A nanobody against a Chloroflexus glutaredoxin-domain protein

The target is a glutaredoxin domain-containing protein from Chloroflexus, possibly just one domain of the full chain.

Target sequence: MAWQLTLYSAADCDDTAQTRALLHERQIVFHEHSIDHDPVAEQFVVFINGGYRSTPTLVFAAGRFKLVVTEPTEAELETALQIAAGLPPAH

Starting nanobody (VHH): QVQLVESGGGLVQAGGSLRLSCAASGYTVSILDMGWYRQAPGKERELVAGINSIGGKKYYADSVKGRFTISRDNAKNTVYLQMNSLKPEDTAVYYCAAVLQGRIRIEYWGQGTQVTVSS

Computed backbone of the complex, before any changes:
Amino acid sequence: MAWQLTLYSAADCDDTAQTRALLHERQIVFHEHSIDHDPVAEQFVVFINGGYRSTPTLVFAAGRFKLVVTEPTEAELETALQIAAGLPPAH
Amino acid sequence: QVQLVESGGGLVQAGGSLRLSCAASGYTVSILDMGWYRQAPGKERELVAGINSIGGKKYYADSVKGRFTISRDNAKNTVYLQMNSLKPEDTAVYYCAAVLQGRIRIEYWGQGTQVTVSS
């Protein structure tokens, strides 16, 4: 089972720093993608968050599915990790 | 589970038009955020157009603004992408996507439909 995690971030976001620390503490590999100078990424974040430029936005991608959680609590991150482990593989 | 079936792709000359359709089952499109993504060979998938369920706000990539229009037909449970003034750069596989709302959201994708724009 393989998923990839992207953390969409913006500069000067304290919630992003906290989420980054939680992921590092759990030794979870992720890619960080700043939206500050990336209009494609920013548009995605705004769309997926119902019109709000919310960071951090975590995306677990596996095949034709994305699991998205925004500004997660530690409990929400744990729940997202459990759900992501059950996502079907791409092939 | 949301199931999405795209149709309407094909080969078209530059300057032409296509309308993509995405039929949804399992949920009504009026309660889903719906989007169209595209992926050209060697490139990352990008959001091309989106429509939120609440408020109906529409989103477009800068590269398609003024040329593409997303719309929703709740009676047919279908989302459309009208693509006008097509350019070779629009060549990609186009994927319909639907987002189940919640604190932890799942985005479901269709299998995609090929759009090829010849110069």

Both chains are numbered sequentially, without an antibody numbering scheme. The site on the target comprises a helix bearing Gln43, Phe44, Phe47 and Ile48, a strand from Phe65 to Thr70, and another helix bearing Glu76, Thr79 and Ala80. The binder's CDR3 pairs with the strand, while CDR1, CDR2 and framework residues meet the first helix.

Every structure and binding outcome here is a prediction, with no experimental measurement behind it. Each candidate carries one or more swaps in the binder and is compared with the baseline, the best design up to that point.

Candidate 1. G50Y puts a large ring on the binder's Gly50 in CDR2, which only grazes the target's Phe47. It yields a binder predicted to grip far less firmly than the baseline. The tyrosine does reach Phe47, but the binder's Asp33, Tyr37 and Leu47 each lose a contact with that helix. The ring probably crowds an already snug fit.

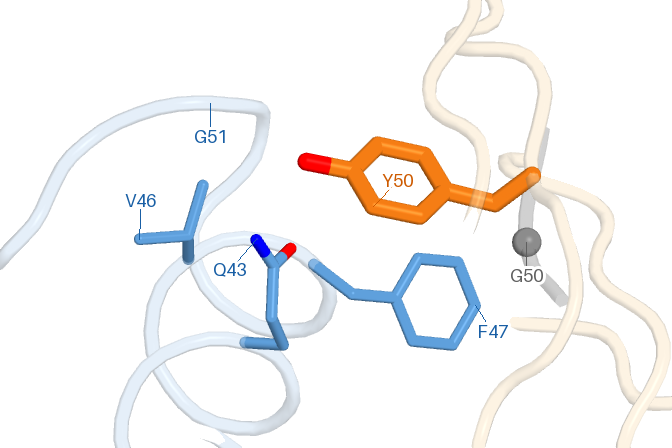
G50Y beside the target's Gln43, Val46 and Phe47, with the old side chain in gray, the new in orange and target residues in blue. Only one of the repeated predictions is pictured each time, with dashes for its possible hydrogen bonds; only those that persist from model to model count as bonds in the text.

Candidate 2. L100S+I106L changes two CDR3 residues: Leu100 has no lasting target contact, and Ile106 rests on the target's Leu67. Introducing the pair is predicted to raise binding, and it becomes the baseline. Ser100 also stays clear of the target, while Leu106 keeps Leu67 and adds Phe65. Wider hydrophobic coverage is a plausible reason, though neither swap is tested alone.

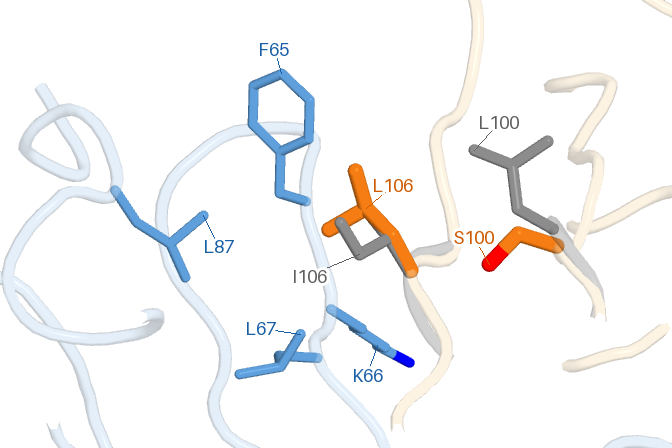
L100S+I106L, with the target's Phe65, Lys66, Leu67 and Leu87.

Candidate 3. E107R reverses the charge of CDR3's Glu107, whose backbone hydrogen-bonds to that of the target's Lys66. The predicted effect on engagement is a large reduction. No reliable bound arrangement emerges, so there are no new contacts to read. Placing a long cation near Lys66 may be the difficulty.

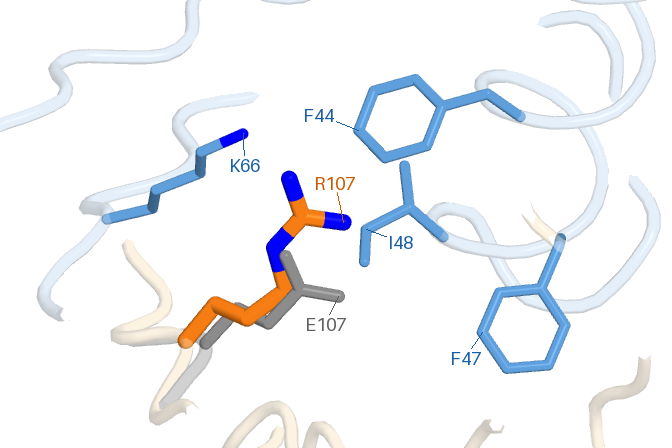
E107R, with the target's Phe44, Phe47, Ile48 and Lys66.

Candidate 4. R105Y replaces CDR3's Arg105, which hydrogen-bonds to the target's Asn49, Thr70 and Ile48 backbone, and both lies against Val68 and pairs with its backbone. Against the baseline, predicted binding is much weaker. The complex cannot be modelled with confidence. Arginine's flexible reach and multiple donors probably tie the target's helix and strand together in a way tyrosine cannot.

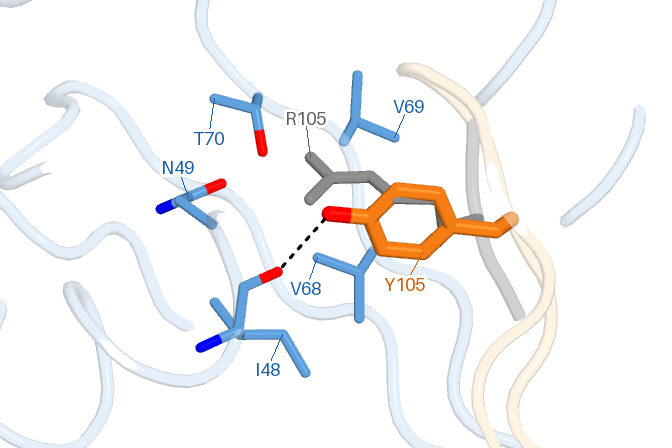
R105Y, with the target's Ile48, Asn49, Val68 and Thr70.

Candidate 5. N52L alters CDR2's Asn52, which hydrogen-bonds to the target's Phe47 backbone and touches the target's Gly50. Placed in the baseline, it shifts predicted binding favorably and is carried forward. Leu52 lies against both Phe47 and Gly50. Elsewhere, the binder's Glu107 gains contact with Ile48, while its Tyr59 loses Phe47 and a hydrogen bond to the target's Gly51 backbone. Nonpolar cover at this helix end seems worth more than the lost hydrogen bonds.

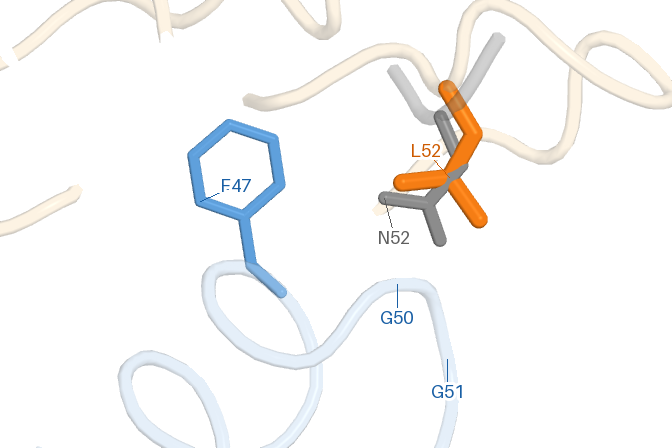
N52L, with the target's Phe47, Gly50 and Gly51.

Candidate 6. E107I makes the binder's Glu107 hydrophobic; the glutamate now rests on the target's Ile48 as well as pairing with Lys66. The computed change in binding is a large decrease. Ile107 keeps the backbone pairing and touches Phe44, Lys66 and Val68, but the binder's Val99, Leu106 and Tyr108 each lose a contact. Losing the negative charge may matter, and a branched side chain may unsettle the loop.

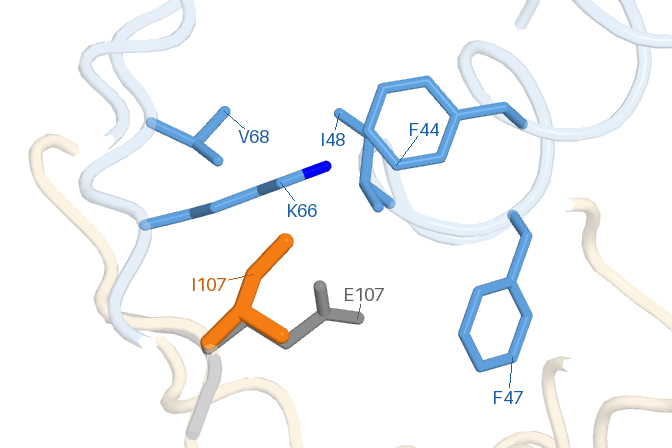
E107I, with the target's Phe44, Ile48, Lys66 and Val68.

Candidate 7. R103K exchanges cations at CDR3's Arg103, which forms a salt bridge with the target's Glu76 and a hydrogen bond to the Thr70 backbone. It yields a binder predicted to grip about as firmly as the baseline, which keeps its arginine. Lys103 preserves both interactions and also reaches the Glu71 backbone. A flexible positive side chain of either kind appears sufficient.

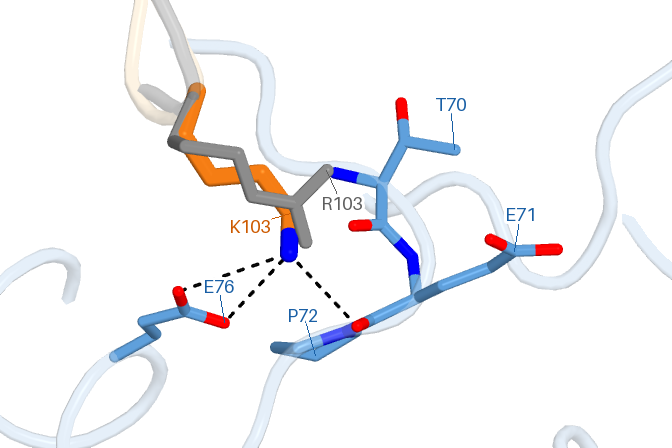
R103K, with the target's Thr70, Glu71 and Glu76.

Candidate 8. L106V+E107N shortens neighboring CDR3 residues: Leu106 covers the target's Phe65 and Leu67, and Glu107 meets Ile48 and Lys66. Introducing both is expected to lower binding sharply. Val106 no longer reaches Leu67, Asn107 keeps only the backbone pairing, and the binder's Tyr108 leaves Arg64 and Phe65. Reduced reach and lost charge could both contribute, and their shares cannot be separated.

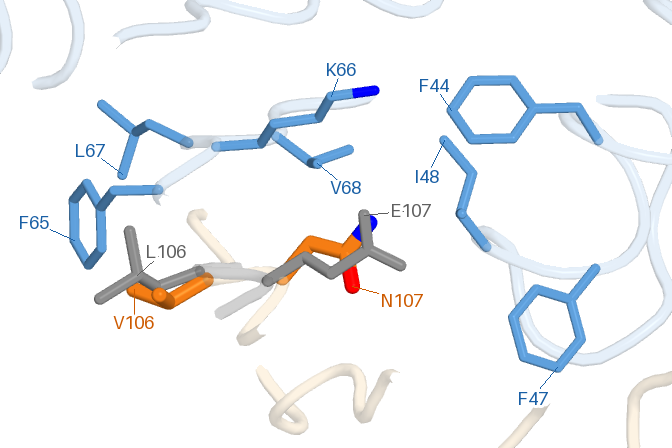
L106V+E107N, with the target's Ile48, Phe65, Lys66 and Leu67.

Candidate 9. D33H replaces CDR1's Asp33, which sits against the target's Phe47. Modelled engagement falls far below the baseline. His33 keeps Phe47 and adds packing and a hydrogen bond at the target's Gly50, yet the binder's Val99, Leu106 and Glu107 each lose a contact. The larger side chain may gain locally while displacing CDR3.

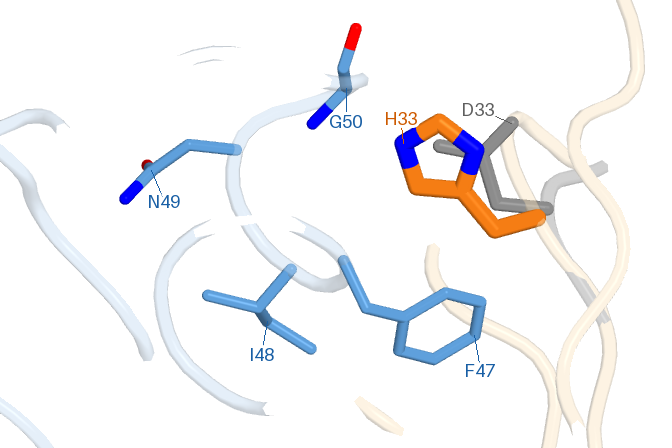
D33H, with the target's Phe47, Ile48 and Gly50.

Candidate 10. G50E puts an acid on the binder's Gly50, at the edge of the target's Phe47. Relative to the baseline, predicted binding is far weaker. No dependable pose is found. Since tyrosine also fares badly, limited room is the simplest shared explanation, and burying a charge could add to the cost.

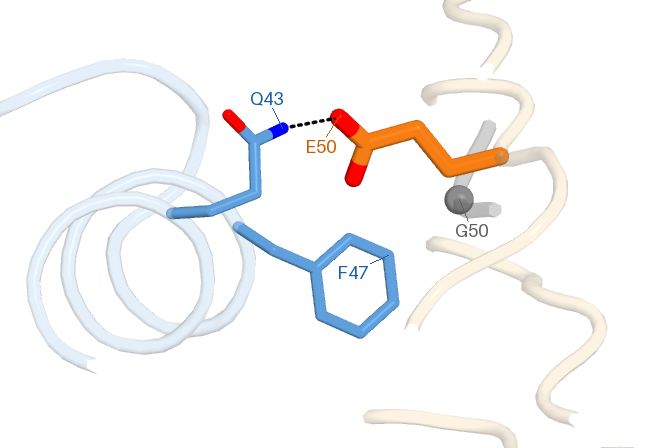
G50E, with the target's Gln43 and Phe47.

Candidate 11. R103Y+L106D replaces the binder's Arg103, partner to the target's Glu76 and Thr70, and Leu106, which covers Phe65 and Leu67. Placed in the baseline, the pair shifts predicted binding strongly for the worse. The binder has no convincing placement. Tyrosine cannot form the salt bridge and aspartate is ill suited to a hydrophobic patch, so either could be responsible.

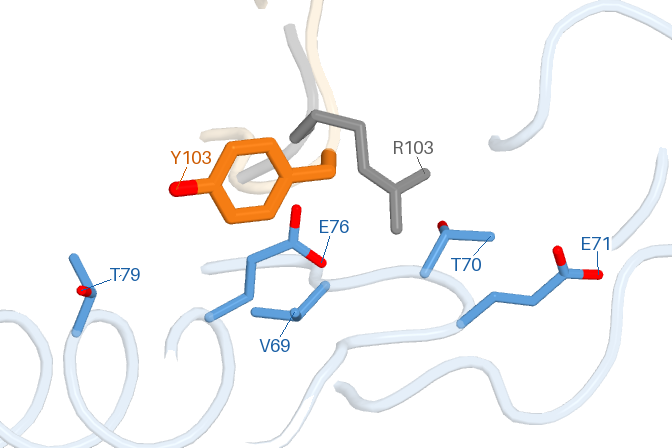
The R103Y swap of this pair, with the target's Thr70, Glu71 and Glu76.

Candidate 12. E107D trims a methylene from the binder's Glu107, which touches the target's Ile48 and pairs with Lys66. The predicted change in binding is a decrease. Asp107 keeps the pairing and leans on Lys66 but loses Ile48, while the binder's Ile104 slips off Leu67 and Ala80. The penalty is milder than with arginine or isoleucine, suggesting that both negative charge and length matter.

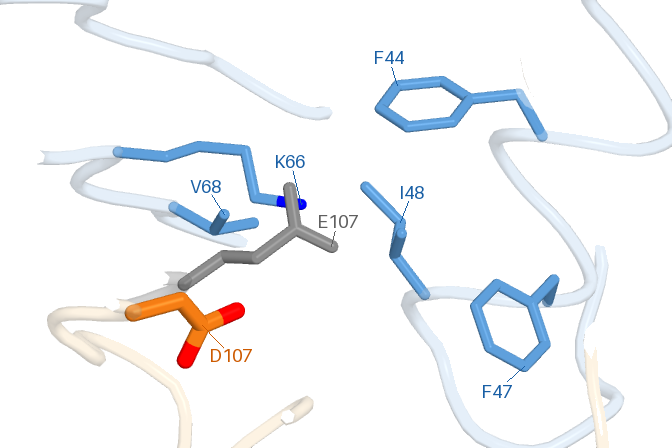
E107D, with the target's Phe44, Ile48 and Lys66.

Candidate 13. Y59P removes the ring of CDR2's Tyr59, which lies on the target's Gln43 and Val46. It yields a binder expected to hold about as firmly as the baseline, and is not adopted. Pro59 only brushes Gln43, while the binder's Tyr37 picks up Phe47. The tyrosine's contacts seem either minor or readily compensated.

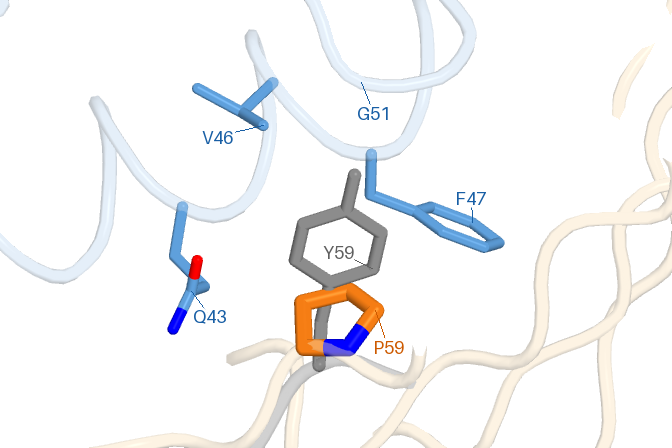
Y59P, with the target's Gln43, Val46 and Phe47.

Candidate 14. D33L sets a hydrophobic residue in place of the binder's Asp33, next to the target's Phe47. Introducing it is predicted to lower binding greatly. Leu33 touches Phe47 and Ile48, but the binder's Leu52 and Val99 both lose Phe47. Histidine also costs Val99 that contact, so the small aspartate may let its neighbors close around the ring; its charge could matter too.

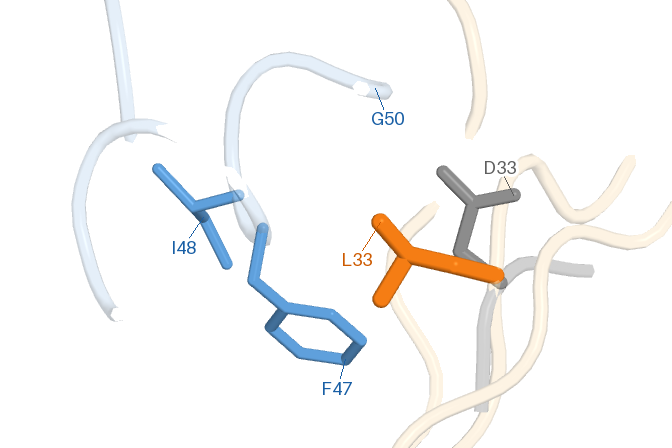
D33L, with the target's Phe47, Ile48 and Gly50.

Candidate 15. I51K adds a charge at CDR2's Ile51, which has only a glancing contact with the target's Phe47. Predicted engagement is comparable to that of the baseline, which stays unchanged. Lys51 is just as marginal a contact, so this side chain probably points away from the interface.

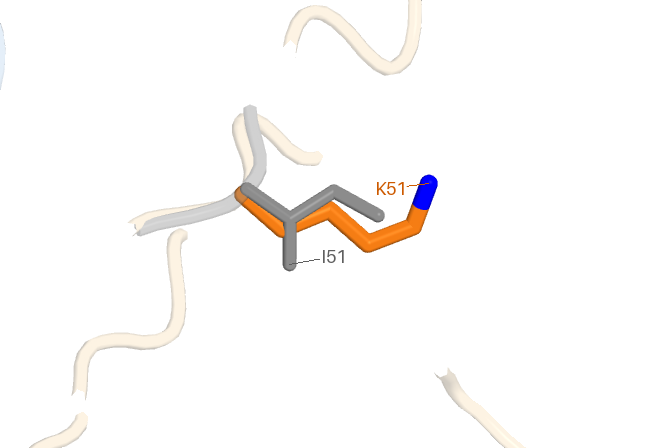
I51K, with no target residue near enough to be drawn.

Candidate 16. R105Y returns, in a baseline that now carries Leu52, with the binder's Arg105 still engaging the target's Ile48, Asn49, Val68 and Thr70. Against that baseline, computed binding is much weaker. Again no trustworthy pose results, suggesting that the altered CDR2 cannot make up for the arginine's hydrogen bonds.

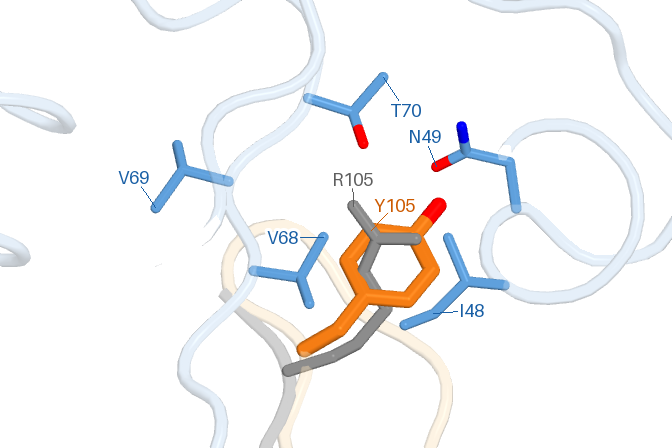
R105Y, with the target's Ile48, Asn49, Val68 and Thr70.

Candidate 17. Y108W enlarges CDR3's Tyr108, which rests on the target's Arg64 and Phe65. Placed in the baseline, it shifts predicted binding favorably and is kept. Trp108 retains Phe65 but gives up Arg64. The broader indole may cover the phenyl ring better, though the contacts alone do not explain the gain.

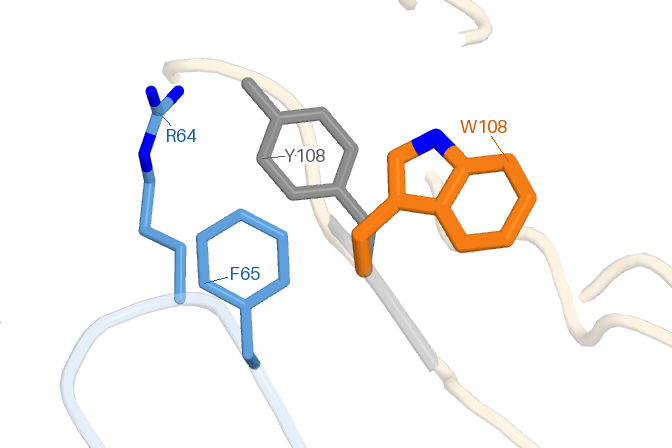
Y108W, with the target's Arg64 and Phe65.

Candidate 18. R105Y is tried alongside Trp108, with the binder's Arg105 hydrogen-bonded to the target's Ile48, Asn49, Val68 and Thr70. The predicted change in binding is a large decrease. This time there is a pose: Tyr105 lies against Ile48 and Val68 and keeps the hydrogen bonds except that to Thr70. The missing link may be important, and added packing does not seem to replace it.

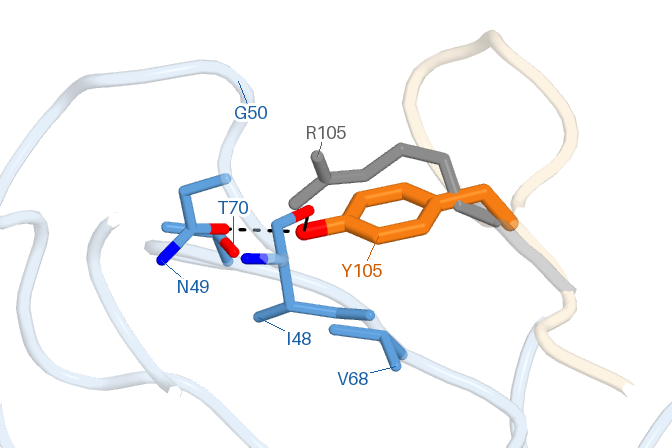
R105Y, with the target's Ile48, Asn49, Gly50, Val68 and Thr70.

The best design is candidate 17, carrying N52L+L100S+I106L+Y108W. Its interface is modelled with confidence, and it is predicted to bind far better than the starting nanobody.

Final sequence: QVQLVESGGGLVQAGGSLRLSCAASGYTVSILDMGWYRQAPGKERELVAGILSIGGKKYYADSVKGRFTISRDNAKNTVYLQMNSLKPEDTAVYYCAAVSQGRIRLEWWGQGTQVTVSS

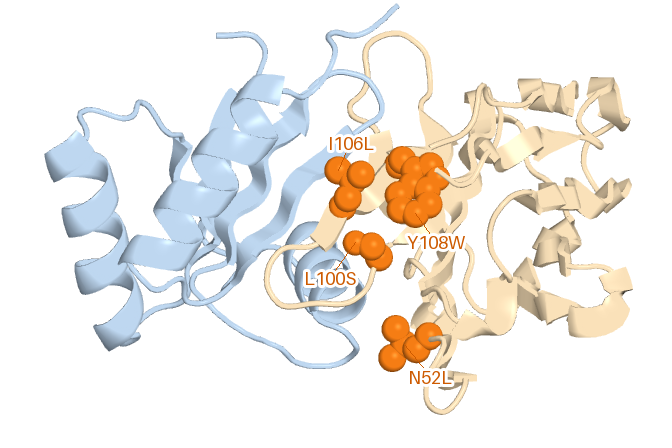
The final complex, with the target in pale blue, the binder in pale orange and the side chains that differ from the start as orange spheres.

For this target, the predictions favor a CDR3 that pairs its backbone with Arg64, Lys66 and Val68 and presents specific polar side chains. Binder position 105 prefers arginine, linking the target's Ile48 and Asn49 to Thr70. Position 103 accepts arginine or lysine opposite Glu76, and 107 prefers glutamate, near Lys66 and long enough to reach Ile48. Hydrophobic residues complete this face: tryptophan at 108 on Phe65, leucine at 106 over Phe65 and Leu67 (introduced together with Ser100), and the unvaried Ile104 between the strand and the helix bearing Thr79 and Ala80.

Around the target's Phe47, the predictions favor leucine at binder position 52, with the compact Gly50 and Asp33 left in place, while positions 51 and 59 tolerate the changes tried. They argue against extra bulk at 33 or 50, tyrosine at 105, and shortening, neutralizing or reversing the acid at 107. Above all, they disfavor a new local contact that comes at the expense of the neighbors' fit.